Editing a minibinder against a PaaI family thioesterase

The target was a PaaI family thioesterase from Candidatus Thiosymbion oneisti.

Target sequence: MSGEHSALSPIARCLRPPPPDAGVVVGGIYRYGDGVRADFLAPHEYQGHPGIVHGGVSAMLLDEVMGYAVVANQATHAITQRLRITYISPVPTGENHYLQAQLESFEGDFGVVLGNIFNQEGELLVTATGLFRLENDIAANFALRDSQTGIQPTPESRD

Starting binder: MSEQEMLTEAFGFVPLPFDPVMEEYRESVEREEGPDGPTTTLSAEAVYRNADDPSIRRTLAVDVTLDDAGTIMDIEIERLN

Predicted complex (target, then binder):
């Protein structure tokens, strides 16, 4: 790839998130209903258009939380095979949002997962579906297992 | 930050350790009439190898759909291998 794609590099802009910061998710990923939930607040440095969370950042958050929905009670990890994201409304930076994900079904060796980003009013802003391959070989996933086993119980102080 | 480094960071939601070096890249543009007017789909396919182990290769396919104002409506990312 060259930096000479100025006219047609919308793909590069979509895949060009700001530097990652581990602190975007507030309070970790936790069980919620039949799936998992994560609360997040993206600082302005994660913006794409001014004041709006970059689409690539939303995609990374959805992928991570949706993976946890697959492996919620297993000492395994999930590998993303396909992720489709539909951007319904902007996600403002500097505001609290929440992300919910749940495993819907299996399609062969893949878990079919739904993930959604909501604002604090419960309005759907971004929706995603994905296919996640389960990896049960402990030797193959030992480097990632701790990050995917960090699902927390539902906090009592949250709705 | 280079385009390759940004793709590496965006690709970082892949759960395995990944240290990619882009070997191949193709893109195309397709215009379509949609339910709410014309849309443009930008498609790319990239082949990455692991910097430390050249036998590890991944192919990523990305489709980005834009409305006529250039706003992203949809992104599809697929790992082809």

Every structure and outcome described here was predicted by computer, and none was measured in a laboratory.

The first mutant carried p.Leu42Tyr, p.Ile75Lys and p.Ile77Pro, and its predicted affinity fell sharply. No reliable binding pose emerged. In the starting binder, Leu42 had rested on target Pro10 and Ile11, Ile75 had packed against target Cys14 and Tyr87, and the backbones of Ile75 and Ile77 had hydrogen-bonded to target Ile85 and Leu83. Proline lacks an amide hydrogen and lysine brings charge to a nonpolar contact, so either could have disturbed this strand pairing.

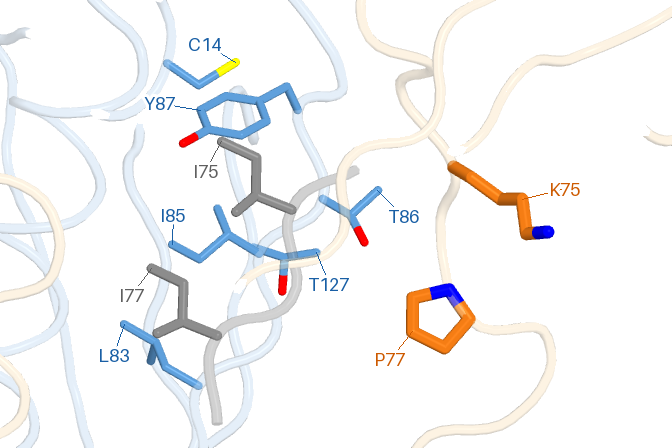
Edits p.Ile75Lys and p.Ile77Pro, overlaid on the earlier pose near target Leu83, Ile85 and Tyr87, with old side chains gray, new ones orange and target residues blue. Here and below, any dashes link polar atoms that lie close in one sampled model; the text follows the consensus of the predictions, so the two can differ.

After p.Glu3Tyr, p.Glu27Leu and p.Val29Phe, the computed affinity was much lower, and the binder could not be placed with confidence. Glu3, in the binder's helix, had formed a salt bridge with target Arg16, which tyrosine could not replace. On the first strand, Glu27 had only grazed target Leu8 and Val29 had no consistent contact, so their edits may have acted through the fold.

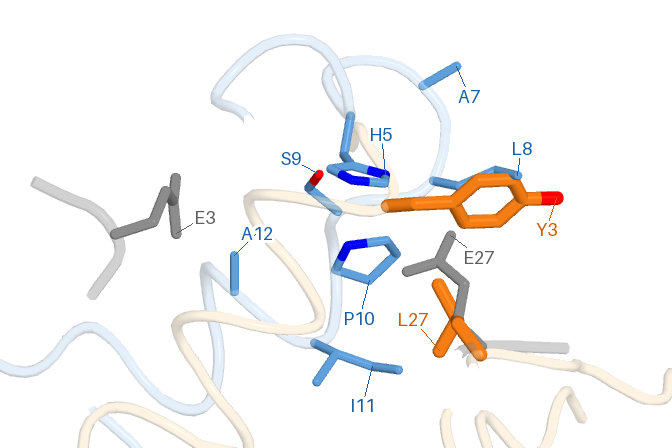
Edits p.Glu3Tyr and p.Glu27Leu, overlaid on the earlier pose beside target Leu8, Ser9 and Ile11.

With p.Glu27Lys, p.Leu42Lys and p.Ile77Thr, predicted binding worsened greatly, again with no dependable pose. Lysine was probably a poor substitute for binder Leu42 against nonpolar target Pro10 and Ile11. Threonine could in principle have kept the backbone bond from position 77 to target Leu83, and the individual effects could not be separated.

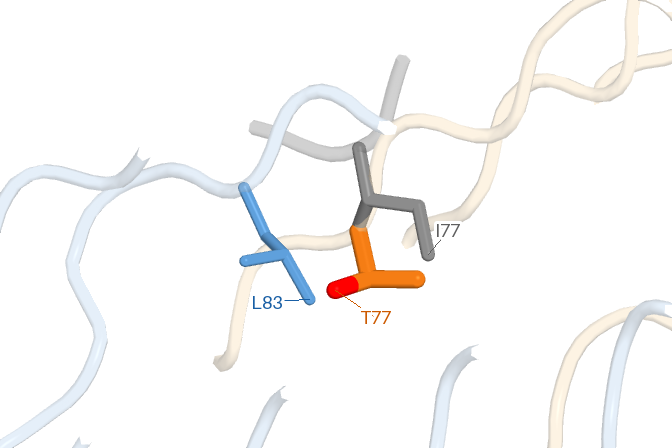
Edit p.Ile77Thr beside target Leu83.

The mutant with p.Pro15Phe and p.Glu76Asp was predicted to bind more tightly, and it became the parent sequence. The pose shifted. In the binder's helix, Pro15 had touched target Ile79, whereas Phe15 packed on target Thr80. On the fourth strand, Asp76 kept the contact with target Arg84 and added a salt bridge to target Arg82. Binder Val14 also reached target Asp63. A larger nonpolar side chain and a better-placed charge were both plausible contributors.

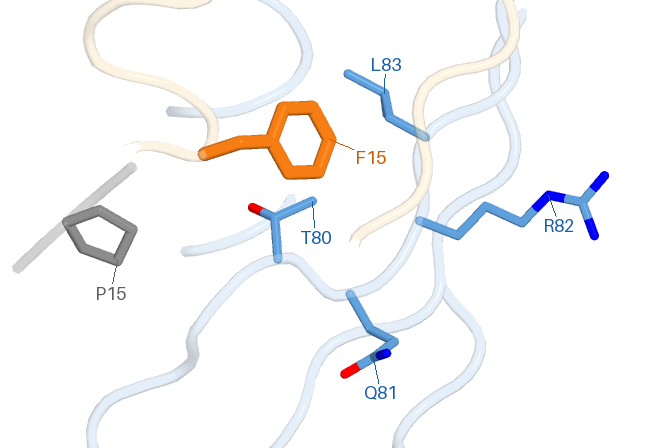
Edit p.Pro15Phe near target Thr80, Gln81 and Leu83, with the old binder overlaid on the new pose.

Together, p.Leu16Ile, p.Ile75Tyr and p.Arg79Thr were expected to weaken the complex severely, and no trustworthy pose remained. Binder Ile75 had fitted against target Leu15 and Tyr87, where tyrosine may have been too bulky or polar. Binder Arg79 had made backbone bonds with target Gln81 but lay near the like charge of target Arg133; removing that repulsion did not rescue the mutant. Loop residue Leu16 of the binder had made no regular contact.

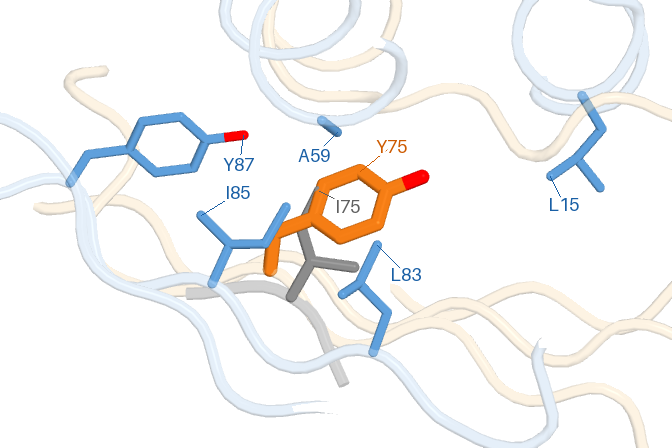
Edit p.Ile75Tyr among target Leu15, Ala59, Ile85 and Tyr87.

Calculations indicated that p.Phe13Glu, p.Val14His and p.Ala69Asp favored complex formation, and all were carried forward. Binder Val14 had simply packed on target Asp63 and Thr80. His14 hydrogen-bonded to Asp63, touched target Glu64 and made backbone bonds with Thr80, suggesting that a polar ring suited this acidic patch. Binder Glu13 gave up the contact of Phe13 with target Met60, but binder Phe11 now packed there. Asp69, in a binder loop, only brushed target His49.

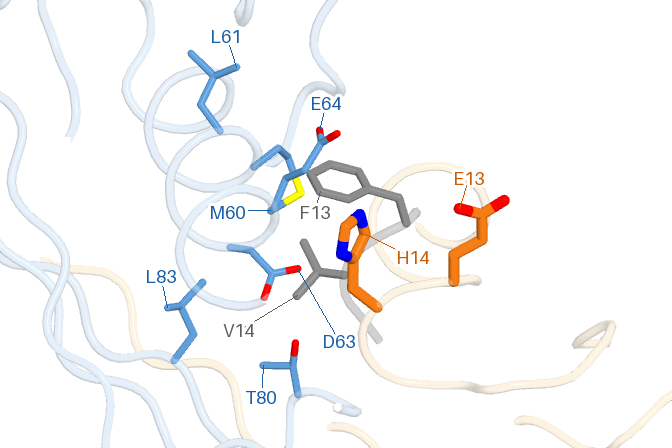
Edits p.Val14His and p.Phe13Glu near target Met60, Asp63, Glu64 and Thr80.

For p.Phe15Tyr, p.Tyr25Ile and p.Thr71Tyr, predicted affinity went down. Binder Tyr15 still packed on target Thr80 and gained a hydrogen bond to target Asp63, but left target Gln81. Binder Tyr71 lay against target His49 and Ile52 without the hydrogen bond Thr71 had made to His49, while position 25 remained peripheral. Binder Phe11 also lost target Met60. The new contacts apparently did not repay these losses.

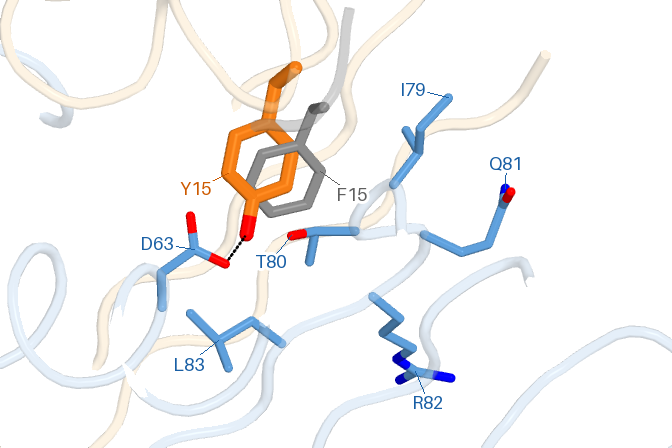
Edit p.Phe15Tyr near target Asp63, Thr80 and Gln81.

After p.Ala10Leu, p.Phe11Leu and p.Val62Pro, the modelled affinity was far lower. Binder Leu10 packed on target Leu15, which alanine had hardly reached, but Leu11 lost the hold that Phe11 had on target Leu15 and Met60. Leucine may have been too short to replace the ring. Proline at 62, within the binder's third strand, could also have damaged the sheet.

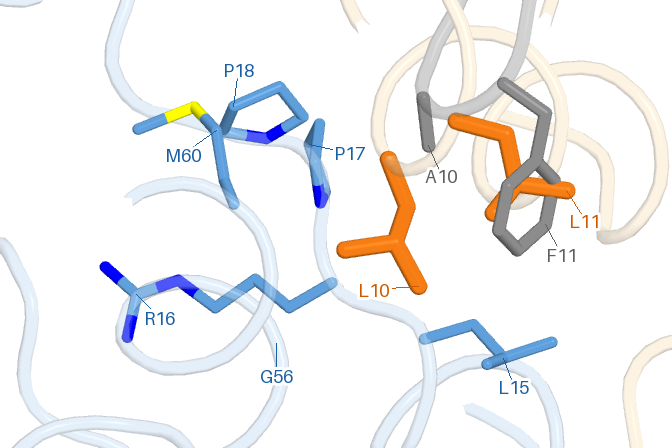
Edits p.Ala10Leu and p.Phe11Leu near target Leu15, Gly56 and Met60.

With p.Gln4Phe, p.Met6Arg and p.Arg26Glu, predicted binding improved, and this mutant became the parent sequence. None of these binder positions, in the helix and first strand, touched the target consistently before or after. The pose shifted, and binder Glu3 and Leu7 left target Ser9 and Leu15, respectively. The contacts did not explain the gain.

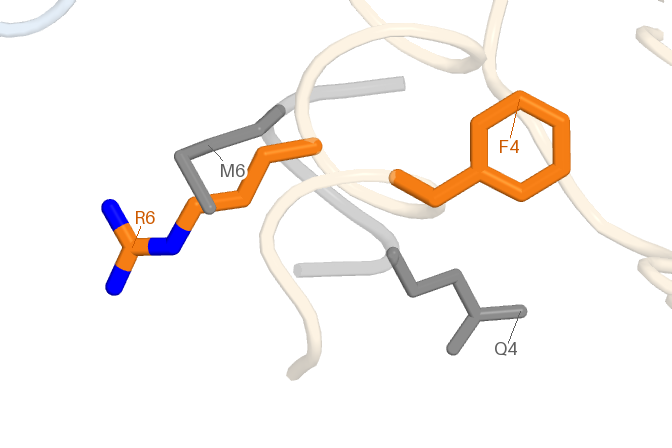
Edits p.Met6Arg and p.Gln4Phe, with no target residue close enough to be drawn.

The mutant with p.Glu9Arg, p.His14Arg and p.Phe15Glu was predicted to bind more loosely than the parent sequence. Binder Arg14 formed salt bridges with target Asp63 and Glu64, and position 9 stayed out of contact. However, binder Phe15 had packed on target Asp63, Thr80 and Leu83, and Glu15, though hydrogen-bonded to Thr80, lost Leu83 and put a negative charge beside Asp63. The pose shifted, and binder Phe11 left target Gly56. Repulsion and poorer packing probably outweighed the salt bridges.

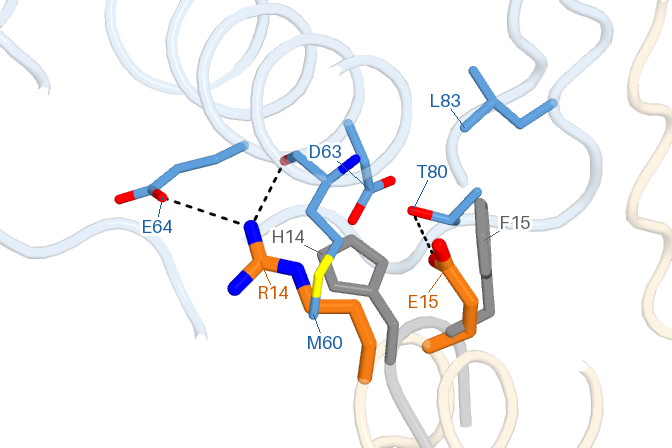
Edits p.His14Arg and p.Phe15Glu near target Asp63, Glu64, Thr80 and Leu83.

The edits p.Glu9Tyr, p.Pro35Glu and p.Asp76Glu were expected to leave the complex about as stable as before. Binder positions 9 and 35 stayed clear of the target. Binder Asp76 had formed salt bridges with target Arg82 and Arg84, whereas the longer Glu76 only packed on Arg84. The pose shifted and binder Glu78 lost its bridge to Arg82, suggesting that these charge pairs were dispensable.

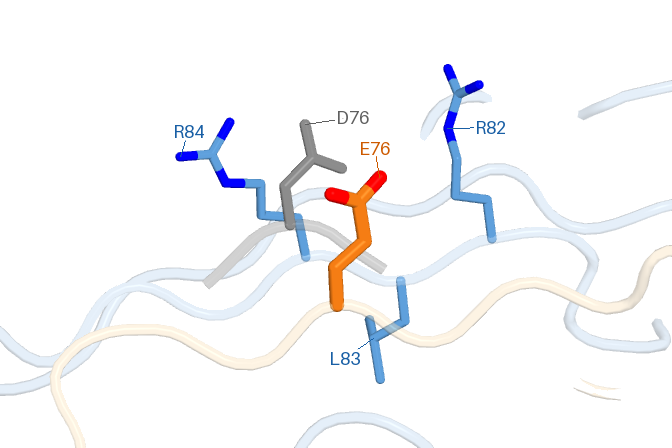
Edit p.Asp76Glu near target Arg82 and Arg84.

Calculations indicated that p.His14Glu with p.Asp76Glu was roughly neutral. Binder Glu14 kept the packing on target Met60 but traded the hydrogen bond to target Asp63 for a nearby like charge, and binder positions 76 and 78 again lost their salt bridges. New packing may have compensated, with binder Glu3 on target Leu15 and Arg16, and binder Pro17 on target Ile79.

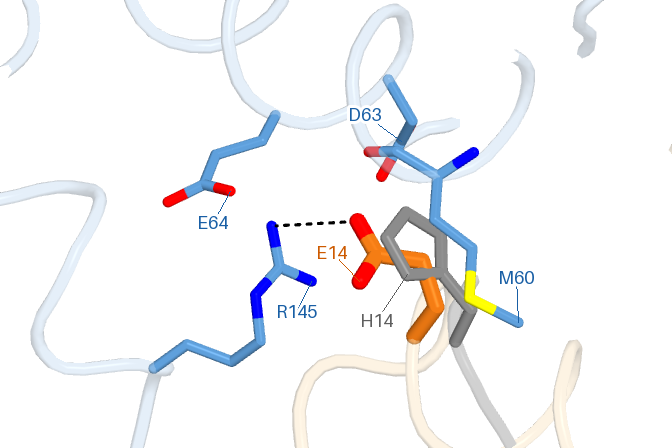
Edit p.His14Glu near target Met60, Asp63 and Glu64.

For p.Glu13Lys and p.Asp76Glu, predicted affinity was essentially flat. In the parent sequence, Glu13 formed a salt bridge with target Arg16, whereas Lys13 had no lasting contact. Binder Glu76 again only packed on target Arg84, but binder Asp74 picked up a bridge to that arginine. Neighboring acids on this strand seemed able to cover for one another.

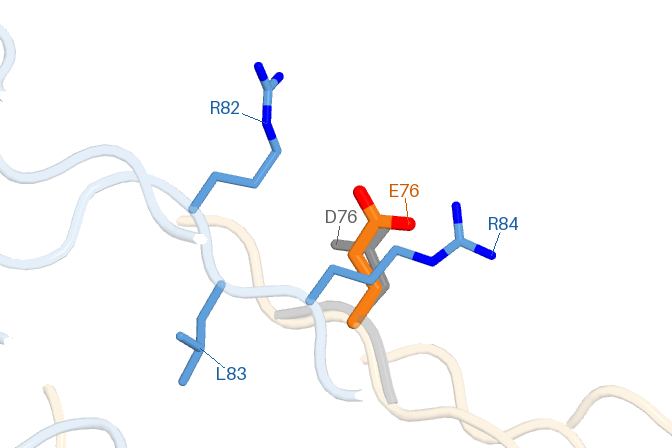
Edit p.Asp76Glu near target Arg82 and Arg84, with the old binder overlaid on the new pose.

After p.Glu13Asp and p.Phe15Tyr, the computed affinity was lower. Binder Asp13 lost the bridge to target Arg16, and binder Tyr15 stayed on target Asp63 and Thr80 but no longer packed on target Leu83. Since the Lys13 mutant had tolerated losing the same bridge, tyrosine was the likelier cause, perhaps because its hydroxyl changed how the ring sat.

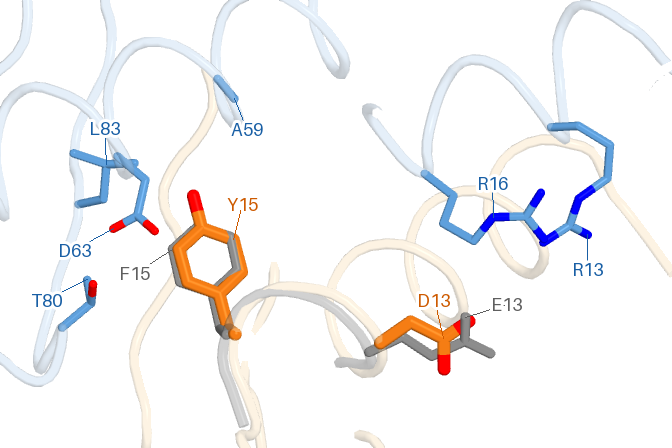
Edits p.Phe15Tyr and p.Glu13Asp near target Arg16, Asp63, Thr80 and Leu83.

With p.Phe15Gln and p.Asp76Phe, predicted binding held about level. Binder Gln15 only skimmed target Asp63, Thr80 and Leu83. Binder Phe76 replaced the salt bridges with packing on target Arg82 and Arg84, whose flat guanidinium groups can accommodate an aromatic ring, and binder Asp74 bridged to Arg84. Either these gains offset the lighter contact at 15, or a flexible, neutral side chain was acceptable there.

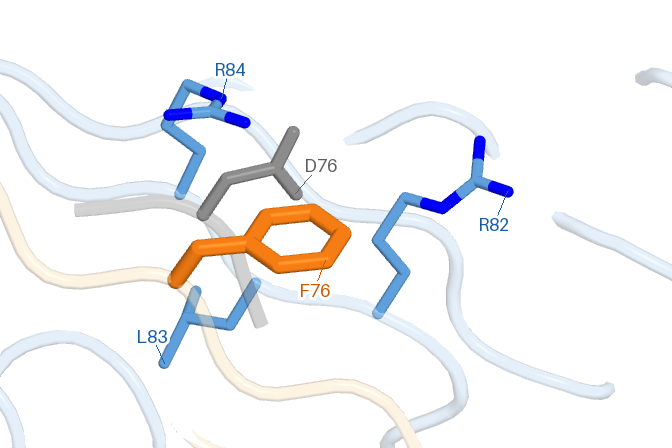
Edit p.Asp76Phe near target Arg82 and Arg84.

The mutant with p.His14Tyr, p.Phe15Tyr and p.Glu78Gln was predicted to bind far more loosely. Binder Tyr14 hydrogen-bonded to target Glu64 and the Met60 backbone instead of Asp63. Binder Tyr15 again missed target Leu83, and binder Gln78 touched target Arg82 without a salt bridge. That bridge had been lost harmlessly before, so suspicion fell on the adjacent tyrosines.

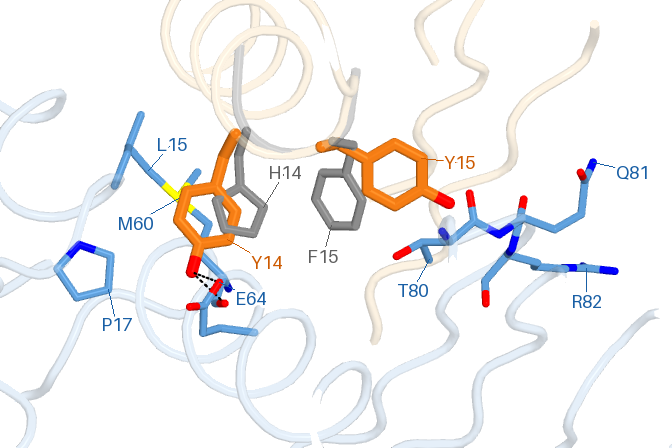
Edits p.His14Tyr and p.Phe15Tyr near target Met60, Glu64 and Thr80.

The edits p.Val29Ala, p.Leu42His and p.Asp52Asn were expected to leave the complex largely unchanged. None of these binder positions, on strands or in a loop, had a persistent target contact before or after. Leu42 had been part of the starting interface but no longer was, which probably explained why it could now be replaced.

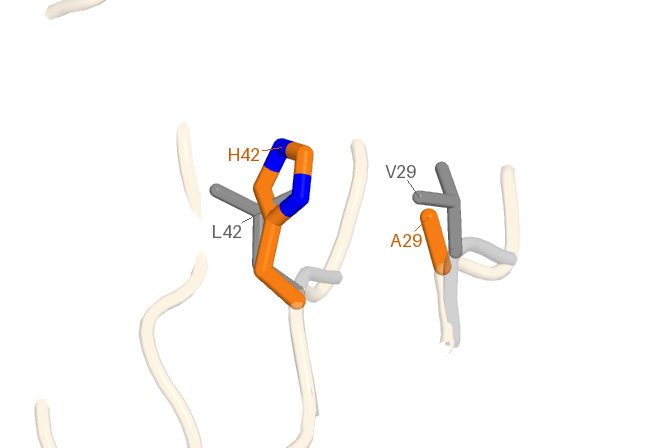
Edits p.Leu42His and p.Val29Ala, with no target residue close enough to be drawn.

The best design overall was therefore the ninth mutant, which had accumulated p.Gln4Phe, p.Met6Arg, p.Phe13Glu, p.Val14His, p.Pro15Phe, p.Arg26Glu, p.Ala69Asp and p.Glu76Asp. It was predicted to bind far better than the starting binder, with a confidently modelled interface.

Final binder: MSEFERLTEAFGEHFLPFDPVMEEYEESVEREEGPDGPTTTLSAEAVYRNADDPSIRRTLAVDVTLDDDGTIMDIDIERLN

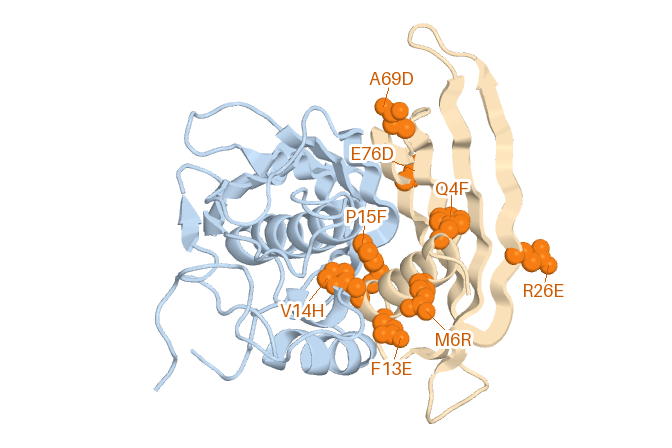
The whole final complex, with the target pale blue, the binder pale orange and side chains that differ from the start as orange spheres.

The predictions favored a binder that paired its fourth strand with the target's strand, through backbone bonds from binder Met73, Ile75, Ile77 and Arg79 to target Tyr87, Ile85, Leu83 and Gln81. Nonpolar Ile72 and Ile75 packed on target Tyr87, while Thr71 and Asp74 hydrogen-bonded to target His49 and Thr86. Every mutant altering Ile75 or Ile77 lost its pose, although always with other edits present. Acids at binder positions 76 and 78 complemented target Arg82 and Arg84, but the bridges seemed optional, and a mutant with Phe76 held level.

In the binder's helix, the predictions favored Phe11 against target Gly56, Ala59 and Met60, His14 hydrogen-bonded to target Asp63, and Phe15 against target Thr80 and Leu83. Mutants with Glu14 or Gln15 held level, so neither His14 nor Phe15 appeared indispensable. Judging from combined edits, the changes to avoid were tyrosine or glutamate at 15, tyrosine at 14, a smaller side chain at 11, charge or extra bulk at 75, and proline within the strands.